# Substitutions in an antibody Fv designed against a HEPN domain-containing protein

Target, a HEPN domain-containing protein: MSIFEDREDALYEDFLHDPDTRLIAPPADSDRGVEFHFSGEWRECRIWEGYLDSSLILLKVAVEEFPRMNQLIFPALFNLRHGMEVALKWHIRYAGGSIPKRAGHDLSVLIEAFRQTAEGLDEAETYISETMLSNISELAQIDPRAVAFRYASEIDGSPIEIMPEIWDITRLYFATSTLAVCFDDLSNLIERSWQSNA

Starting Fv, with heavy and light chains each numbered sequentially: VH: EVQLVESGGGLVQPGGSLRLSCAASGFTGKPPTAHWVRQAPGKGLEWVAYISVNFGEISYADSVKGRFTISADTSKNTAYLQMNSLRAEDTAVYYCARHKLLRISRYRSILVPVIAYWGQGTLVTVSS VL: DIQMTQSPSSLSASVGDRVTITCRASQSIKFDLAWYQQKPGKAPKLLIYSADDLLSGVPSRFSGSRSGTDFTLTISSLQPEDFATYYCQQNLKLPYTFGQGTKVEIK

Co-folded model of the target and the binder:
Amino acid sequence: MSIFEDREDALYEDFLHDPDTRLIAPPADSDRGVEFHFSGEWRECRIWEGYLDSSLILLKVAVEEFPRMNQLIFPALFNLRHGMEVALKWHIRYAGGSIPKRAGHDLSVLIEAFRQTAEGLDEAETYISETMLSNISELAQIDPRAVAFRYASEIDGSPIEIMPEIWDITRLYFATSTLAVCFDDLSNLIERSWQSNA
Amino acid sequence: EVQLVESGGGLVQPGGSLRLSCAASGFTGKPPTAHWVRQAPGKGLEWVAYISVNFGEISYADSVKGRFTISADTSKNTAYLQMNSLRAEDTAVYYCARHKLLRISRYRSILVPVIAYWGQGTLVTVSS
Amino acid sequence: DIQMTQSPSSLSASVGDRVTITCRASQSIKFDLAWYQQKPGKAPKLLIYSADDLLSGVPSRFSGSRSGTDFTLTISSLQPEDFATYYCQQNLKLPYTFGQGTKVEIK
Repeated sequence: MSIFEDREDALYEDFLHDPDTRLIAPPADSDRGVEFHFSGEWRECRIWEGYLDSSLILLKVAVEEFPRMNQLIFPALFNLRHGMEVALKWHIRYAGGSIPKRAGHDLSVLIEAFRQTAEGLDEAETYISETMLSNISELAQIDPRAVAFRYASEIDGSPIEIMPEIWDITRLYFATSTLAVCFDDLSNLIERSWQSNA
Repeated sequence: EVQLVESGGGLVQPGGSLRLSCAASGFTGKPPTAHWVRQAPGKGLEWVAYISVNFGEISYADSVKGRFTISADTSKNTAYLQMNSLRAEDTAVYYCARHKLLRISRYRSILVPVIAYWGQGTLVTVSS
Repeated sequence: DIQMTQSPSSLSASVGDRVTITCRASQSIKFDLAWYQQKPGKAPKLLIYSADDLLSGVPSRFSGSRSGTDFTLTISSLQPEDFATYYCQQNLKLPYTFGQGTKVEIK
């Protein structure tokens, strides 16, 4: 049986009525323990890998479980945008470039920093980078402040508008999957650029 | 072809100092990471130190913390280990090492750094 | 620190034998384990990463497996060039730690 049991189980009621209930506990099964404290550069790598992959998982579920589409699209797009941001930051640093302090969450600034960093890469990096960066730039123009998929309203209470109003989820899934592959290829390209010797 | 060549080993008295170098060939540009791993005569492998130049990360084994300093000179593709206050238990062959990015076959979207490139080592002997 | 306990410390075997070496982690390292081969006077050589992924160029007689915190390196038919010392290493987090080694000897 799966460990993912129905909420109707008796254990659910017992959990709710336990006054010592805690969100965080040491693992009873060591394989069910999550470890946070490993090398900082590789934690960040797991983070962008995880956000991009979780976006794909959510998009797939949204297509397969059609009534959930409007529910899942917002966290899927948030995870995509955050994944793109962290992936750009990580790859800039991995390639030896610098992230401008003014960047924050600004994908346009990160795209430019990456272009400057990529000028030193030899193989087809212009093609791979341009395809990848064009897709990232498209999302950056739709959500320049990193808020559109997290909130329904601006601070002043007015609705956040997303344009165009209707997107093709199948195209989005394909493009997101392609982007994840592009970032993996970029990681390998950067490593190969260090091993050039005749 | 990546090649790592250590140098700077030798005989030194307790309390003395040595500086080990690890010259890399087959790289263009900065060495992105470096490890030092040592092996005492007839003993197993012990990780000593790590530097990630691009992420500004440095780490040491507890046994050497405060006495050893890892650094890198990106213009020379060379990593260094400055060893001060040497003790008899520091006697070992010192290897420099570098990771290779590998994909987990089970999960192709996961990249792991695995130590794969090793120098031939340089012997440090600490005795009176 | 994550301790890696390797067994046996040494073994004697003949060419053609099946050899099994085990390594136990003191806590879960999931699949973040590598196996190295070291011959006298030489640097270690990576054989297997992520517990069961064979590095390109390593002979297919080498394989790795995981059961919980127990990891196994298997040489299906020992060859003359396989007499060496073998180390496991966890690479989940720093400090990286090695098992104490298993020396595989002729006869």

All structures and effects on binding were computed by a prediction model, and none was measured.

## Heavy-chain loops along the target helices

The first mutant carried heavy T28→H + L111→Y + P113→L + Y117→N. Heavy T28 had hydrogen-bonded to target S193 and W194, and the heavy L111 backbone to target R46 and E49. Heavy P113 had rested on target W42, while heavy Y117 grazed target Q195. The mutant came out behind the baseline, here the starting design, in the prediction. Heavy Y111 added hydrogen bonds to target D184 and N188, but those at heavy position 28 disappeared, as did one between heavy H99 and target Y94. These losses may have outweighed the gains.

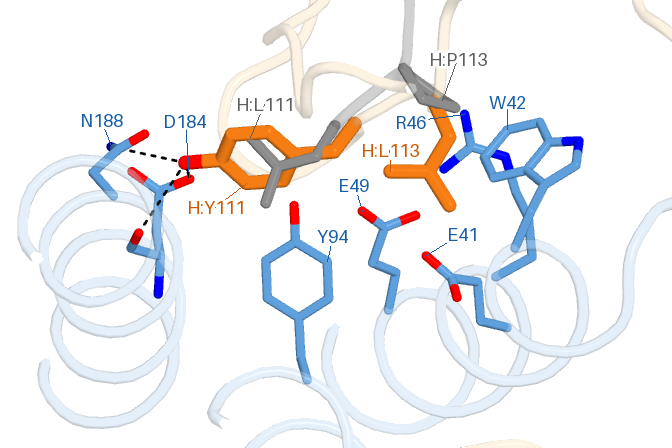
Heavy L111→Y + P113→L near target E41, W42, D184 and N188, with old side chains gray, new ones orange and target residues blue. Dashes in these pictures mark polar contacts in a single prediction; only those that persist from model to model count as bonds in the text.

Heavy F27→Y + N54→H + S109→N replaced residues that had, respectively, packed against target W194 and Q195, bonded to the target Y94 backbone, and skimmed target E49 and D184. Predicted binding was essentially unchanged. Heavy H54 traded its hydrogen bond for contact with target R93, heavy Y27 lost target Q195, and heavy N109 bonded to target D53, apparently an even exchange.

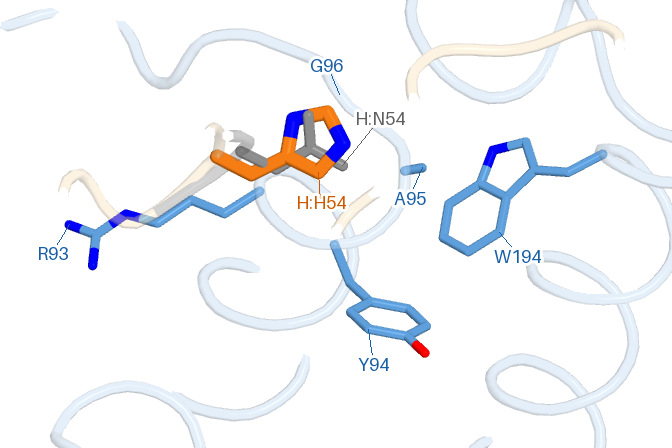
Heavy N54→H beside target R93, Y94 and G96.

Before heavy E57→D + I110→L + L111→G, the glutamate had bonded to the target G40 backbone, and the other two residues had adjoined target R46 and E49. The mutant was level with the baseline in the prediction. Heavy D57 added hydrogen bonds but remained near the like charge of target E41. Heavy G111 kept the backbone bonds, suggesting that the leucine side chain had contributed little.

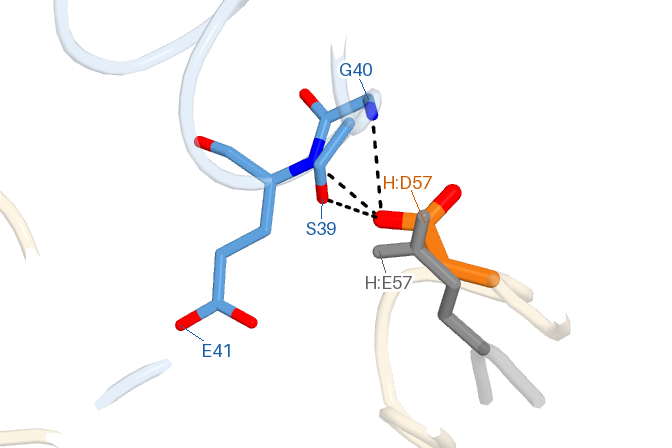
Heavy E57→D beside target S39, G40 and E41.

In heavy S52→Y + F55→Y + R108→K + Y117→F, the original serine had bonded to target E41, and the phenylalanine had nestled against target E41, W90, R93 and Y94. The other two residues had made only glancing contacts. This mutant was expected to be a much weaker binder. Heavy Y52 offered packing in place of a hydrogen bond, while heavy Y55 bonded to target E44 and left target W90 and Y94. Its hydroxyl may have drawn the ring away from these aromatic partners.

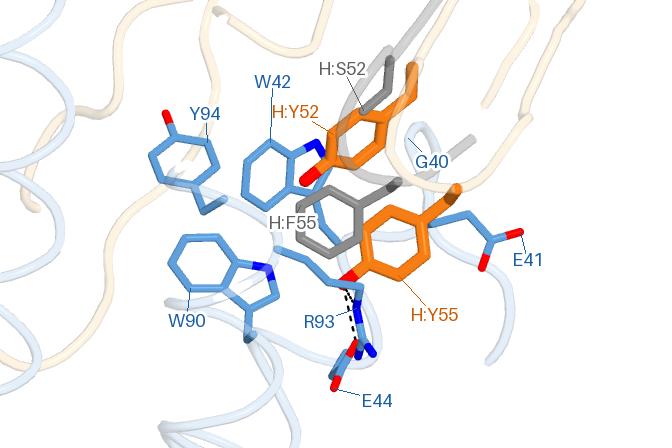
Heavy S52→Y + F55→Y among target E41, W42, E44, W90 and Y94.

Heavy F27→L + R103→H removed a ring lying on target W194 and Q195 and an arginine that had engaged target D184 and formed a salt bridge with target D185. The prediction hardly moved. Heavy L27 still touched target W194, whereas heavy H103 found no lasting partner. New contacts, from heavy S109 to target D53 and from heavy L111 to target W48, may have compensated.

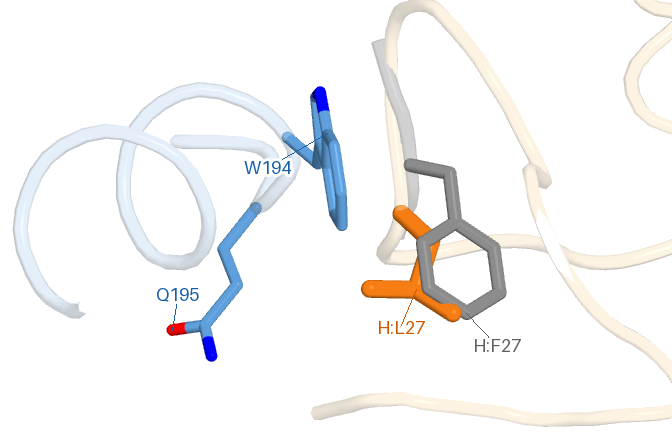
Heavy F27→L beside target W194 and Q195.

The next mutant combined heavy F55→Y + R98→K + L101→P with light S28→K. Heavy F55 had occupied the aromatic patch at target W90 and Y94, heavy R98 had grazed target W194, and heavy L101 had touched target W42, Y94 and E191. Light S28 had bonded to target D31. The combination fell behind in the prediction. Light K28 formed a salt bridge with target D31, but heavy P101 lost target E191. Heavy Y55 again exchanged the aromatic patch for target E44, a plausible recurring cost.

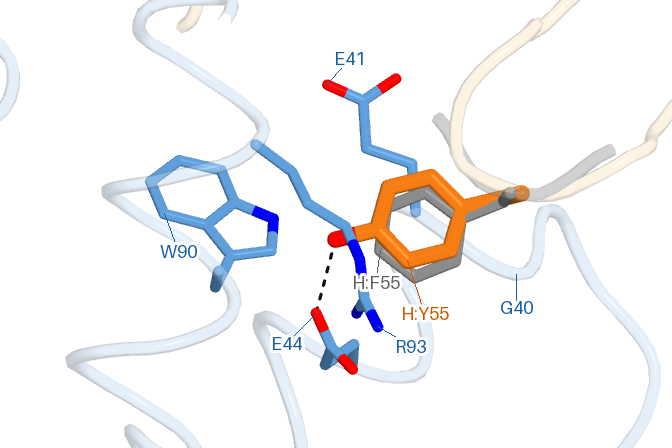
Heavy F55→Y near target E44, W90 and R93, with the old binder overlaid on the new pose.

## Heavy CDR3 and the neighboring aromatic contacts

Heavy K100→R + I104→P + S109→R altered residues with little hold on the target; only the serine had brushed target E49 and D184. The mutant came out ahead of the starting design in the prediction and became the baseline. Heavy R109 formed salt bridges with target D53 and D184, although heavy R103 lost its bridge to target D185. Heavy R100 only grazed target E191, and heavy P104 made no steady contact. Charge pairing may have helped, but no substitution was tested alone.

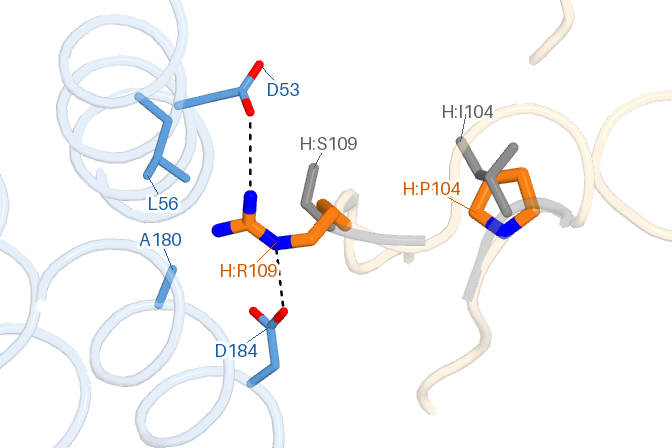
Heavy I104→P + S109→R with target D53, L56, A180 and D184.

Heavy F27→L + F55→N replaced two rings, the first on target W194 and the second on target E41, W90, R93 and Y94. A much weaker binder was predicted. Heavy L27 made only marginal contact, and heavy N55 retained just target E41. Since heavy F27→L had been tolerated in an earlier combination, lost aromatic packing at heavy position 55 was the likelier cause.

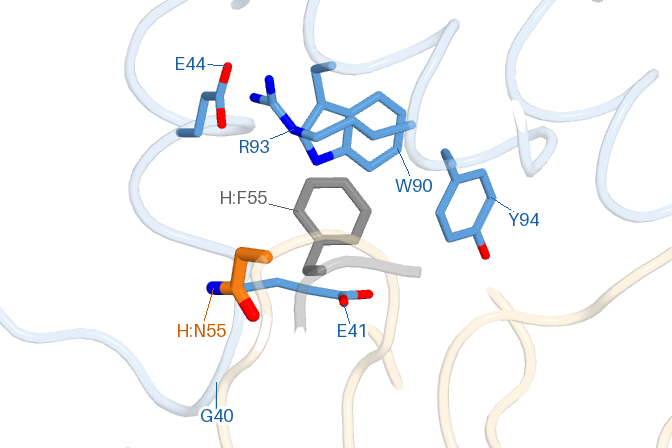
Heavy F55→N with target E41, W90, R93 and Y94.

In heavy G26→R + L111→H, the glycine had skimmed target W194 through S196, and the leucine had held target R46 and E49 through its backbone. The pair was expected to give a stronger binder and was carried forward. Heavy H111 kept those bonds, packed against target W48 and D184, and added hydrogen bonds to target E49 and the D184 backbone. Heavy R26 remained peripheral. A compact polar ring plausibly suited this acidic site, though the two substitutions were not separated.

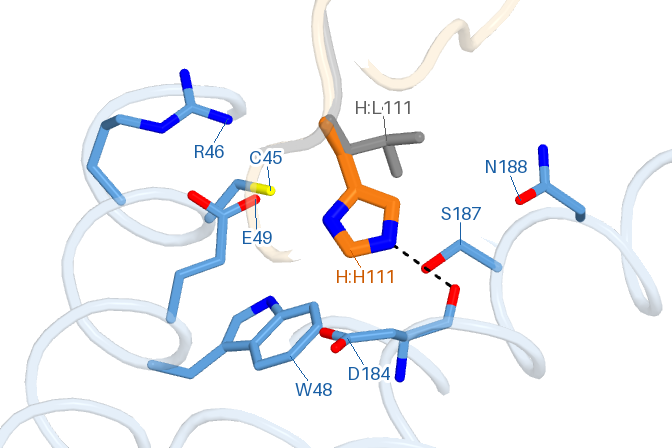
Heavy L111→H among target R46, W48, E49 and D184.

Heavy T28→R + T33→F was combined with light L92→A. Heavy T28 had bonded to the target W194 backbone, while heavy T33 and light L92 had lightly touched target E41 and F38, respectively. The prediction placed the mutant about even with the baseline. Heavy R28 kept the backbone-to-backbone bond, and heavy F33 reached target Y94 and W194. Loss of the bond between heavy H99 and target Y94 perhaps offset this packing.

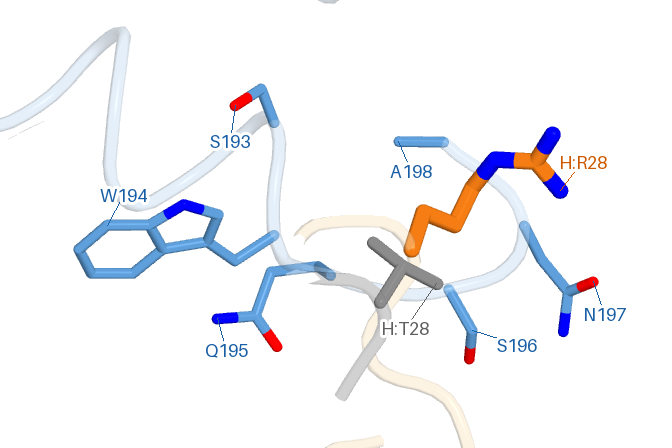
Heavy T28→R alongside target W194, S196 and N197.

Heavy E57→P + R103→T + P113→S changed residues that had, respectively, bonded to target S39 through E41, paired with target D185, and rested on target W42. This mutant trailed the baseline in the prediction. Heavy P57 merely touched target G40, and heavy T103 had no stable contact, although heavy S113 still met target W42. The lost hydrogen bonds and salt bridge were a likely cost.

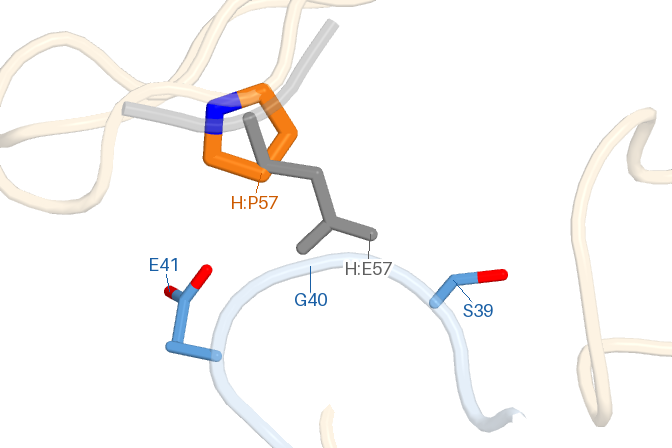
Heavy E57→P beside target S39, G40 and E41.

## Heavy CDR2 and the CDR3 loops of both chains

Heavy S52→R + N54→Y + P104→I + R109→S joined two new substitutions with two reversions. Heavy S52 had bonded to target E41 and heavy N54 to the target R93 backbone. Heavy R109 had bridged target D53 and D184, while heavy P104 had lacked a partner. The mutant came out ahead in the prediction and became the baseline. Heavy R52 lay against target W42 and formed a salt bridge with target E44. Heavy Y54 packed against target G96, and heavy S109 hydrogen-bonded to target D53. The CDR2 gains may have outweighed the lost salt bridges, with arginine long enough to reach both an aromatic and an acidic partner.

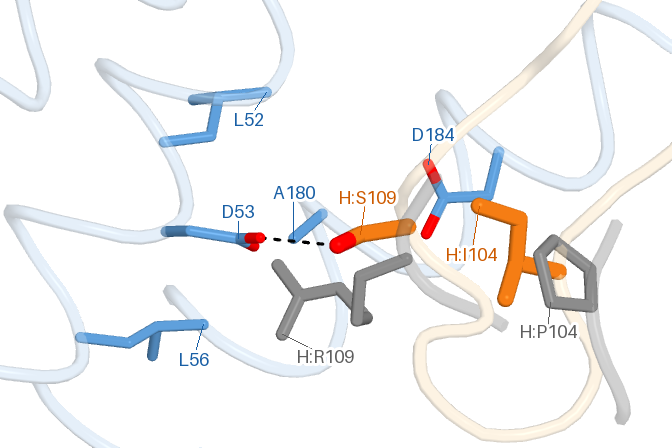
Heavy P104→I + R109→S with target D53, L56, A180 and D184.

Heavy R103→A was paired with light N91→D + L94→W. The arginine had engaged target D184, D185 and N188, the asparagine had grazed target G40 and E41, and the leucine had lain on target S39 and G40. The result was expected to be a weaker binder. Light W94 gained a bond to target S39 but left target G40, and heavy A103 lost all steady contact. That loss, or the like charge of light D91 near target E41, may have contributed.

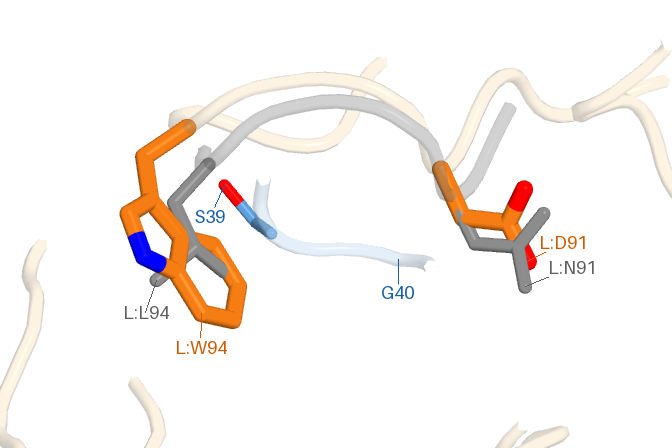
Light N91→D + L94→W beside target S39 and G40.

Before heavy P31→I + R52→S + S109→R + P113→F, heavy P31 had made no steady contact and heavy R52 had engaged target W42 and E44. Heavy S109 had bonded to target D53, and heavy P113 had touched target E41 and W42. The mutant came out far behind in the prediction. Heavy S52 returned to target E41, heavy R109 paired with target D53, and heavy F113 reached target W90, but heavy CDR1 lost its backbone bonds to target W194 and S196. Losing the bridge to target E44 probably hurt, and replacing two prolines may have altered the loops.

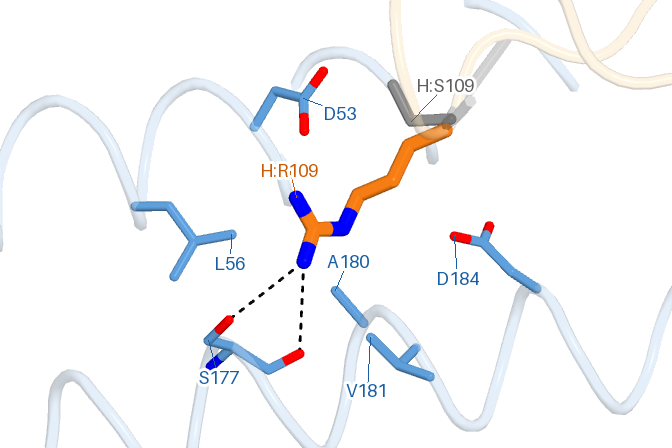
Heavy S109→R near target D53, A180 and D184.

## The interface as a whole

The best design carried heavy G26→R + S52→R + N54→Y + K100→R + L111→H with an unchanged light chain, and came out far ahead of the start in the prediction.

Its sequence: VH: EVQLVESGGGLVQPGGSLRLSCAASRFTGKPPTAHWVRQAPGKGLEWVAYIRVYFGEISYADSVKGRFTISADTSKNTAYLQMNSLRAEDTAVYYCARHRLLRISRYRSIHVPVIAYWGQGTLVTVSS VL: DIQMTQSPSSLSASVGDRVTITCRASQSIKFDLAWYQQKPGKAPKLLIYSADDLLSGVPSRFSGSRSGTDFTLTISSLQPEDFATYYCQQNLKLPYTFGQGTKVEIK

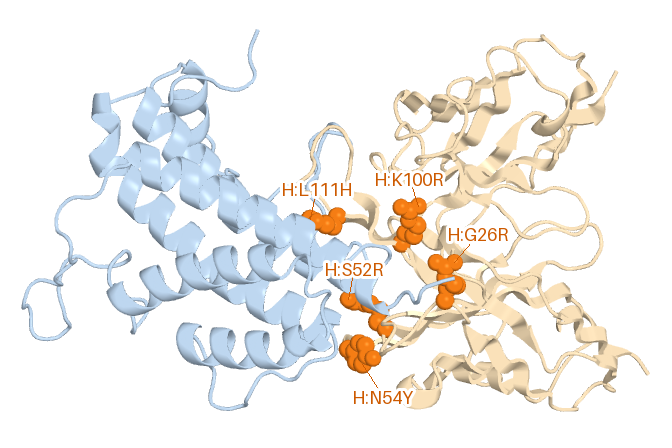
The final complex, with the target pale blue, the binder pale orange and side chains differing from the start as orange spheres.

The predictions favored nonpolar packing on the target's aromatic residues, flanked by partners for its acidic ones. Heavy F55 covered target W90 and Y94, while heavy L101 and P113 met target W42. The preferred combinations placed arginine at heavy position 52 to reach target E44, and histidine at heavy position 111 among target W48, E49 and D184. Backbone bonds secured heavy CDR1 to target W194 and S196, and light CDR3 to target S39 and G40.

Positive charge was not favored everywhere, as arginine at heavy position 109 gave no consistent predicted advantage. At heavy position 103, arginine paired with target D185 and histidine was tolerated, whereas mutants with threonine or alanine fell behind. Every mutant replacing heavy F55, even with tyrosine, or heavy P113 also fell behind. Although these substitutions always came with others, the predictions favored leaving both residues in place.